User: The target is a thioesterase superfamily protein: MPGLKSFHMSAPGTEGNVEEKAREFFADDLFARDMGMELVSVSPGKATVSMKIRDSHRNSHGTVHGGALFTLADVAFALASNSHGIDASAINANITYMTAARDGVLIAEAEEFALNHKLASYTVTITDDEERKIAIFQGMVYRRTPRPEKIL

The starting minibinder is: SYYPEEDDLIIVKADLGGNKQLILVVDTEDEEALEDARDVYRDVRRTDDPDEIRRYFRDFRDRYRDDEDVDFVKYEDGRYIFGGDDDFFDDN

The predicted pose of the binder on its target:
């Protein structure tokens, strides 16, 4: 799945509000918006996204499609991974579906697990409004960290 | 795209079976390192033997030890683990 384009931030030292810039970026995500996703919060290395379950999310058995769960986790992952002001591109992801979801609100909470100069990894937990564990997602990004400038 | 196309970037992904993976990320202007990374890509695609795949990754790690433009990742026990030192590529 193509990852979301990173926040198009001017420069790392511009001092933009991380949440404000993330909300601008999220507002342009028409796919997430059409699915009814809402950005609850973003901070460095973290993001929370919610989605009220609709008929359009369900398969023929009345449970939420695995693809809808993956997309929800991926949106939270993209927001968290791009929250440091460095362009980040997803290079790998893995999801485990634990419990079928049928009704209510899904909550995806992305949290940074590891961070270095070029890489970062994130765990996204999807729960419902009864706090049942619906799915867990692991994602990894490549970070386009500027190379150190040489001293002339 | 989620797989960036850059002249200076090579990413090699190899499945080991058992829901385990090794990933090599090379982001450098060193043409020899890039060509060696392309050799790893070619070699891992010619085998299904996880021990051979681990050997190819270890050999590249040994050649580029302490190179800040080279990163190693494994997916194991449901997590992406960054490393590359010591026994990182071993089966345990």
């Amino acid at each position: 799945m193509p990852g979301l384009k990173s926040f198009h931030m001017s420069a790392p030292g511009t001092e933009g509000n991380v949440e404000e810039k993330a909300r601008e970026f999220f507002a342009d995500d028409l796919f997430a918006r059409d699915m009814g996703m809402e950005l609850v919060s973003v901070s460095p290395g973290k993001a929370t996204v919610s989605m009220k379950i609709r008929d359009s999310h369900r398969n023929s058995h009345g449970t939420v499609h695995g693809g809808a769960l993956f997309t929800l986790a991926d949106v939270a992952f993209a927001l968290a991974s791009n929250s440091h002001g460095i362009d980040a591109s997803a290079i790998n992801a893995n999801i485990t579906y634990m419990t079928a979801a049928r009704d209510g609100v899904l909550i995806a909470e992305a949290e940074e697990f590891a961070l270095n100069h070029k890489l970062a990894s994130y765990t996204v937990t999807i729960t419902d409004d009864e706090e049942r564990k619906i799915a867990i997602f692991q994602g990894m990004v490549y970070r386009r960290t500027p190379r150190p400038e040489k001293i002339l | 795209s989620y797989y960036p196309e850059e002249d200076d970037l090579i990413i090699v992904k190899a499945d080991l079976g058992g829901n385990k993976q090794l990933i090599l990320v090379v982001d450098t202007e060193d043409e020899e390192a890039l060509e060696d990374a392309r050799d790893v890509y070619r070699d891992v695609r010619r085998t299904d033997d996880p021990d051979e795949i681990r050997r190819y990754f270890r050999d590249f790690r040994d050649r580029y030890r302490d190179d800040e433009d080279v990163d190693f990742v494994k997916y194991e026990d449901g997590r992406y683990i960054f490393g590359g030192d010591d026994d990182f590529f071993d089966d345990n």

All structures and changes in binding discussed here are computed predictions, with no measurement to confirm them.

In the first trial, does D27I make this minibinder a weaker binder of the target?

Advisor: Yes, it is predicted to be weaker. On the binder's second strand, D27 forms salt bridges with target K118 and R147 and hydrogen bonds with Y142 and R147. Isoleucine only rests against Y142. Binder D7 and D69 pick up salt bridges, but apparently cannot make up for the missing charge here. The starting sequence remains the working design.

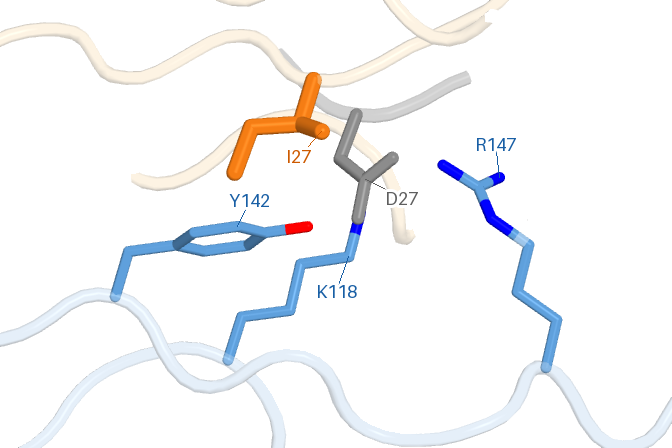
D27I is shown with the old side chain gray, the new one orange, and target K118, Y142 and R147 blue. Only one of the repeated predictions is pictured each time, with dashes for its possible hydrogen bonds; the text counts only contacts that most of the models share.

User: Does the D71F variant outperform the working design at binding?

Advisor: Yes, it is predicted to outperform it. On the third strand, D71 touches only target L119, whereas phenylalanine also reaches N116 and K118, probably covering their nonpolar portions. Binder S1 and Y2 gain hydrogen bonds to target A90 and D74, respectively, although binder I23 and F82 lose contact with target M140. D71F joins the working design.

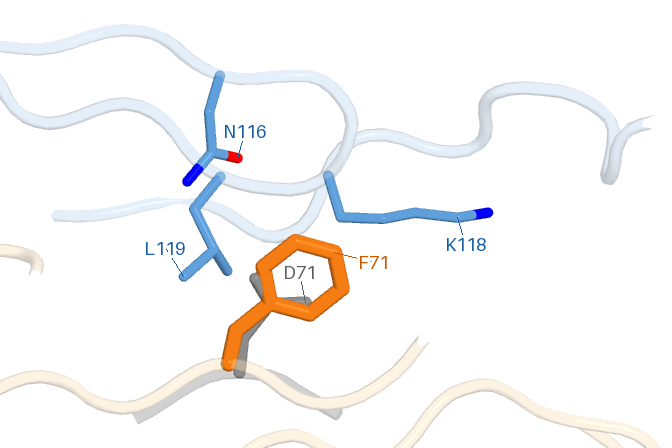
D71F is shown with target N116, K118 and L119.

User: D7V would impair recognition of the target. True?

Advisor: True, predicted recognition is greatly impaired. Aspartate and valine both merely graze target R147 from this loop, so local contacts do not explain the drop. Farther away, binder S1 and Y2 lose their bonds to target A90 and D74, which may contribute. D7 stays.

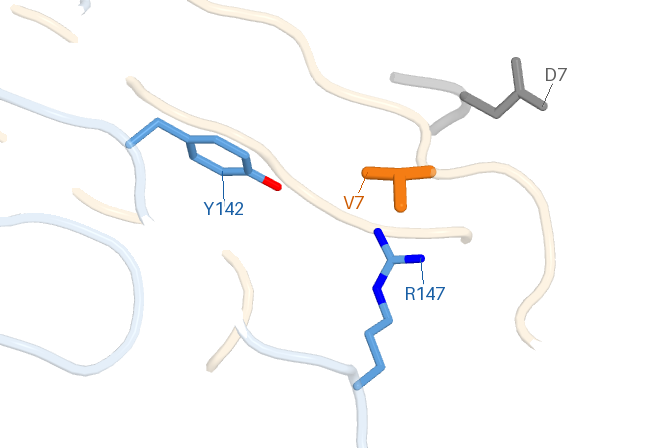
D7V is shown with target Y142 and R147.

User: Does D8E make the design a weaker binder?

Advisor: Yes, modelled binding is weaker. The backbone of loop residue D8 hydrogen bonds to target R147, which glutamate hardly contacts. The bonds from binder S1 and Y2 also disappear. Since the charge is unchanged, the shorter side chain may better suit the loop's shape, and D8 is kept.

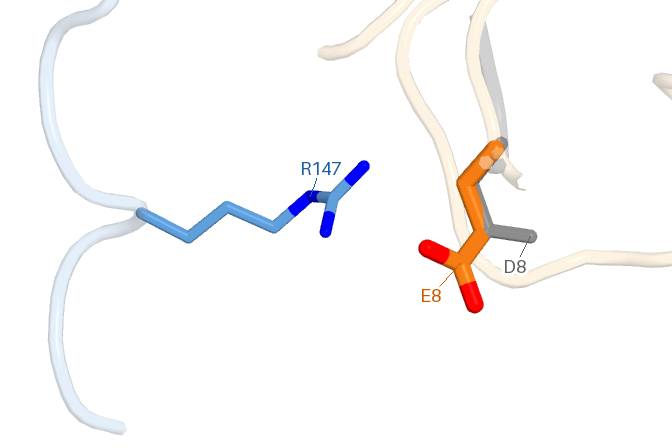
D8E is shown with target R147.

User: Does the K13V variant bind better than the working design?

Advisor: No, it is expected to underperform. From the first strand, K13 lies against target I91 and hydrogen bonds to its backbone. Valine is short, has no side-chain donor and only brushes target N92, which plausibly accounts for the loss. K13 stays.

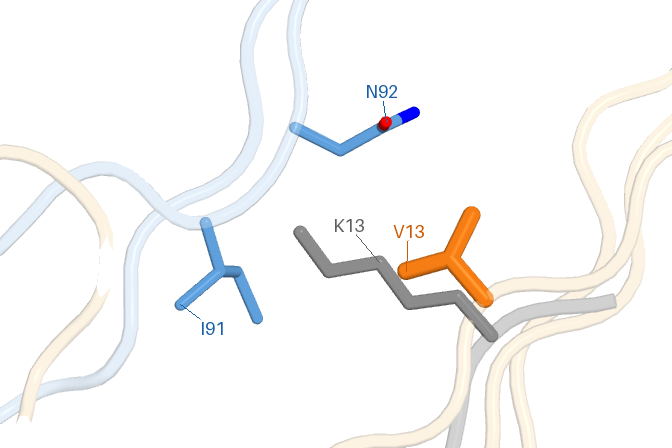
K13V is shown with target I91 and N92.

User: Is it true that D27E would impair recognition?

Advisor: True, recognition is predicted to suffer. Glutamate keeps the salt bridges to target K118 and R147 and the hydrogen bond to Y142, but loses the packing against K118 and the backbone hydrogen bond to R147. Together with D27I, this suggests that both charge and length matter, so D27 remains.

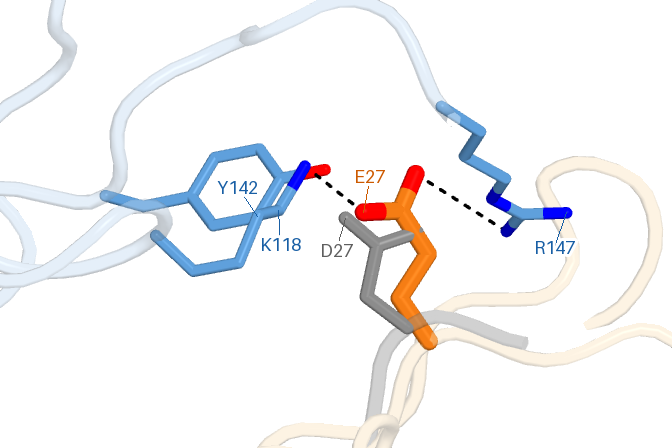
D27E is shown with target K118, Y142 and R147.

User: Does Y75F weaken binding?

Advisor: No, predicted binding is stronger. Either ring on the third strand sits against target N94 and Q138, so the direct contacts do not explain the gain. Removing the hydroxyl may let the surroundings settle differently: binder P4 now meets target A90 and binder N19 hydrogen bonds to target N94, while binder S1 loses its bond to A90. The working design now carries D71F and Y75F.

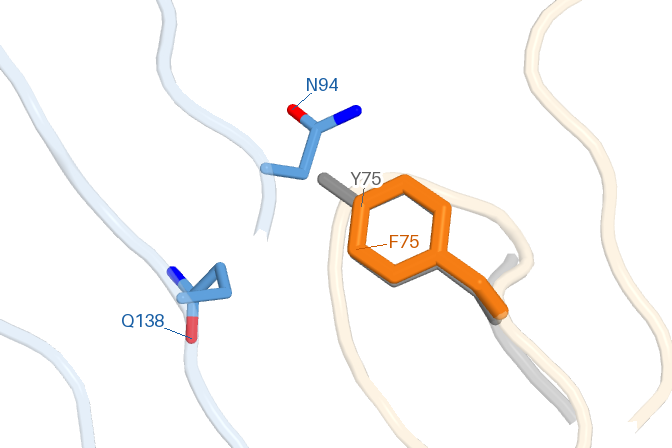
Y75F is shown with target N94 and Q138.

User: Does the F71Y variant outperform this working design?

Advisor: No, they are predicted to perform alike. Both rings lie against target K118 and L119, with phenylalanine also touching H117 and tyrosine N116. This patch seems to accept an aromatic ring with or without a hydroxyl. F71 is retained.

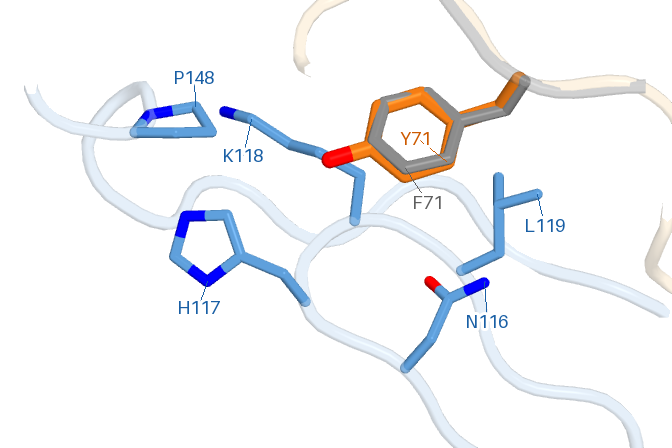
F71Y is shown with target N116, H117, K118 and L119.

User: P4F would impair recognition of the target. True?

Advisor: True, computed recognition falls sharply. P4, in the binder's N-terminal loop, nestles against target S89, A90, I91 and Y142, while phenylalanine finds no lasting contact. Binder Y2 also loses its hold on target D74, A90 and N92. Proline's compact, rigid ring probably positions this segment, and it stays.

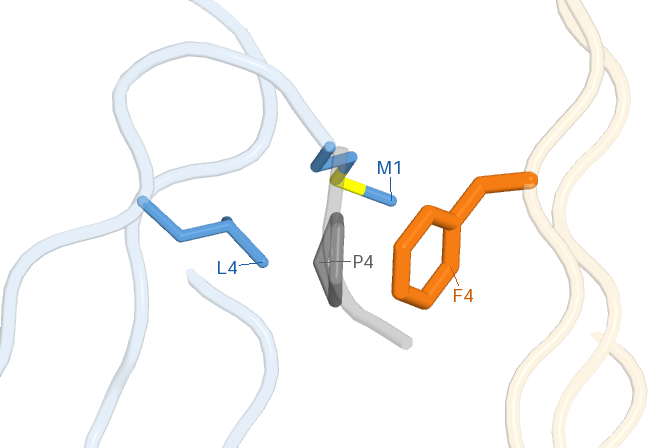
P4F is shown with target M1 and L4, with the old binder laid onto the new pose.

User: Does D69N make the design a weaker binder?

Advisor: No, predicted binding is essentially unchanged. In the working design, loop residue D69 has no persistent target contact. Asparagine just skims target P148, which binder E68 now touches too. The charge appears dispensable here, but the replacement is not carried forward.

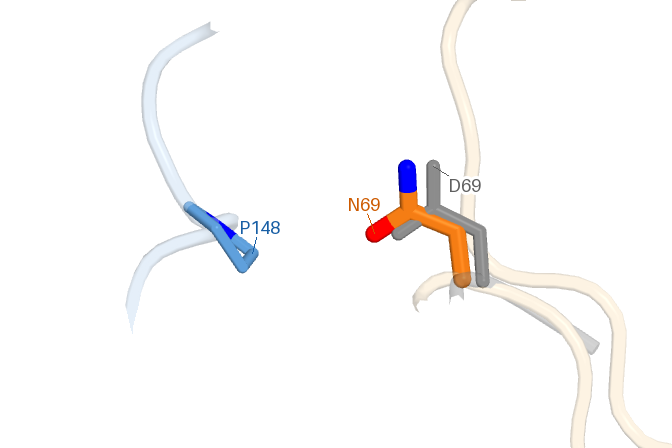
D69N is shown with target P148.

User: Does the Y80V variant outperform the working design?

Advisor: No, it is predicted to underperform by a wide margin. On the fourth strand, Y80 fits against target N92, A93, Q138, G139 and M140, and hydrogen bonds to N92 and the backbone of A93. The valine variant cannot be placed reliably, so its contacts are unknown, but such a small side chain is unlikely to span that surface. Y80 stays.

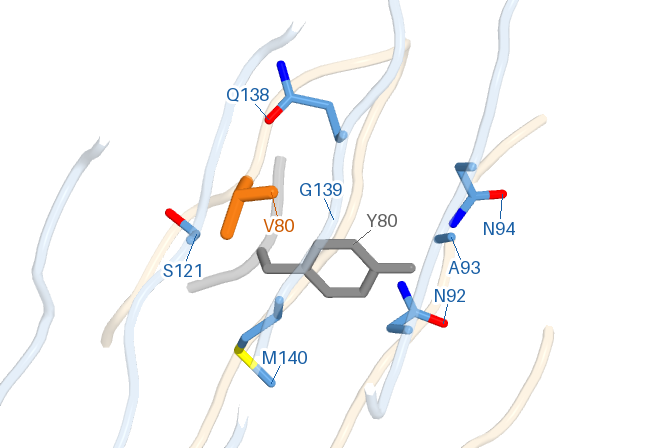
Y80V is shown with target N92, A93, Q138, G139 and M140.

User: Would Y80Q impair recognition?

Advisor: Yes, predicted recognition is severely impaired. This pose is also too uncertain to interpret. Glutamine can form hydrogen bonds, so polarity alone seems insufficient. Both replacements remove the broad ring that presumably supplies packing and aims the hydroxyl. Y80 is kept.

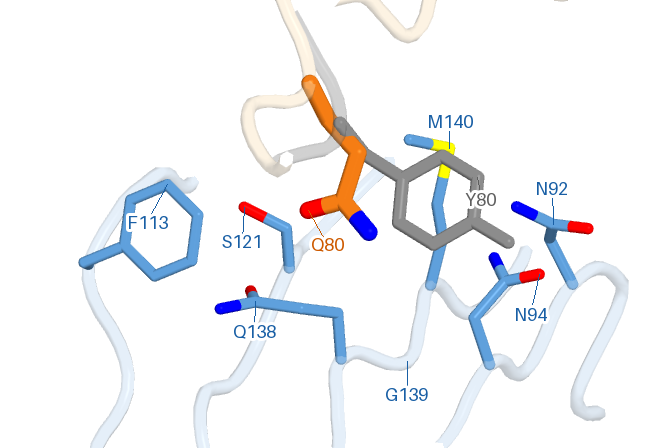
Y80Q is shown with target N92, Q138, G139 and M140.

User: Does P4Y weaken binding to the target?

Advisor: Yes, it is expected to. Tyrosine leaves proline's patch at target S89 to I91 and Y142, and touches target M1 instead. As with P4F, binder Y2 loses contacts with target D74, A90 and N92, suggesting that a bulky ring unsettles this loop. P4 remains.

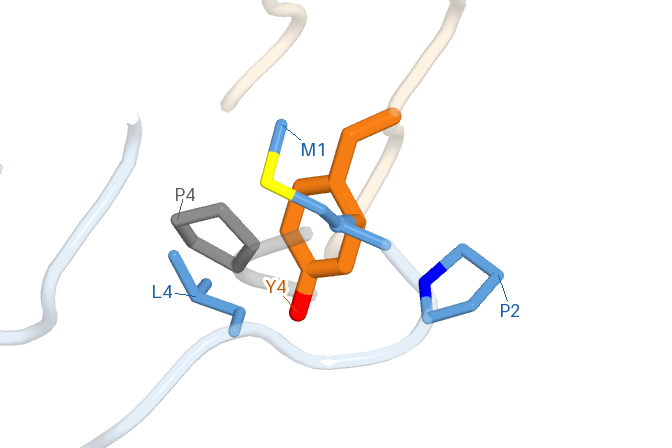
P4Y is shown with target M1, P2 and L4, with the old binder laid onto the new pose.

User: Does the F75L variant outperform the working design?

Advisor: No, it underperforms in the prediction. Phenylalanine covers target N94 and Q138, while leucine scarcely reaches N94, and binder N19 loses its bond to that residue. Binder S1 and Y3 gain backbone bonds to target A90, apparently without compensating. A flat ring probably suits these amide side chains better than a branched one, so F75 stays.

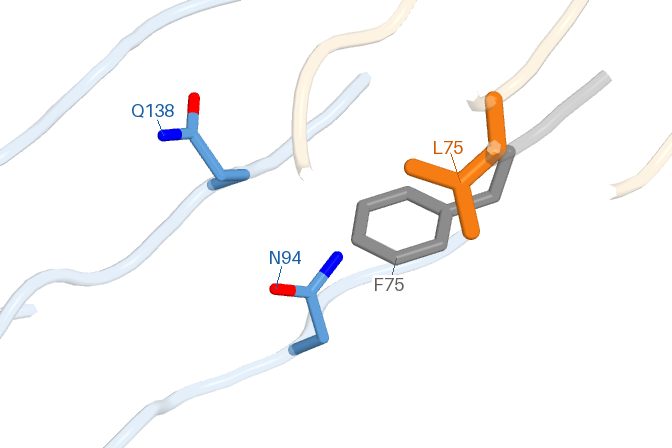
F75L is shown with target N94 and Q138.

User: K13Y would impair recognition of the target. True?

Advisor: True, and the predicted loss is large. Tyrosine keeps a hydrogen bond to the backbone of target I91, but its packing shifts from I91 to N92. Binder Y2 loses contact with target N92 and A93, and binder P4 with target A90, so the ring may crowd the N-terminal loop. With valine also disfavored, a long, slender donor seems to fit best. K13 is retained.

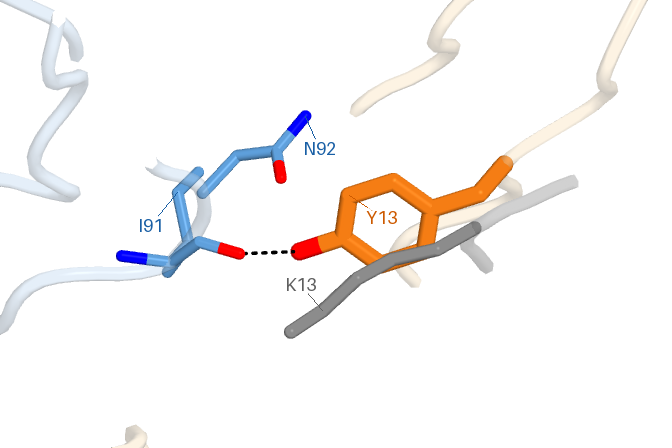
K13Y is shown with target I91 and N92.

User: Which design is best overall?

Advisor: The one carrying D71F and Y75F, which has a confidently modelled interface and is predicted to bind far better than the start: SYYPEEDDLIIVKADLGGNKQLILVVDTEDEEALEDARDVYRDVRRTDDPDEIRRYFRDFRDRYRDDEDVFFVKFEDGRYIFGGDDDFFDDN

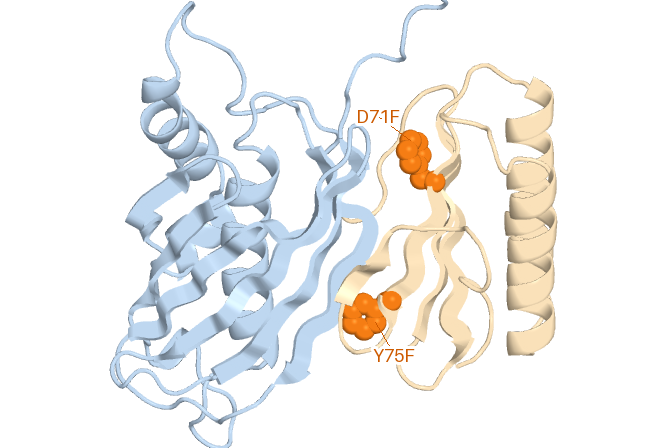
The final complex is shown with the target pale blue, the binder pale orange, and the D71F and Y75F side chains as orange spheres.

User: What does this target want from a binder?

Advisor: The predictions favor aromatic rings on the binder's strands: tyrosine at 80 for packing and hydrogen bonding around target N92, A93 and Q138 to M140, phenylalanine at 75 against target N94 and Q138, and phenylalanine or tyrosine at 71 against target K118 and L119.

They also favor closely fitted polar residues, with binder D27 pairing with target K118 and R147, binder D8 offering its backbone to R147, and binder K13 reaching the backbone of target I91. In the binder's N-terminal loop, they prefer compact P4 and, for less clear reasons, D7. Position 69 accepts aspartate or asparagine.

They disfavor removing the binder's ring at 75 or 80, putting bulky aromatics at 4 or 13, using valine at 7 or 13 or isoleucine at 27, and lengthening D8 or D27, even with the charge preserved.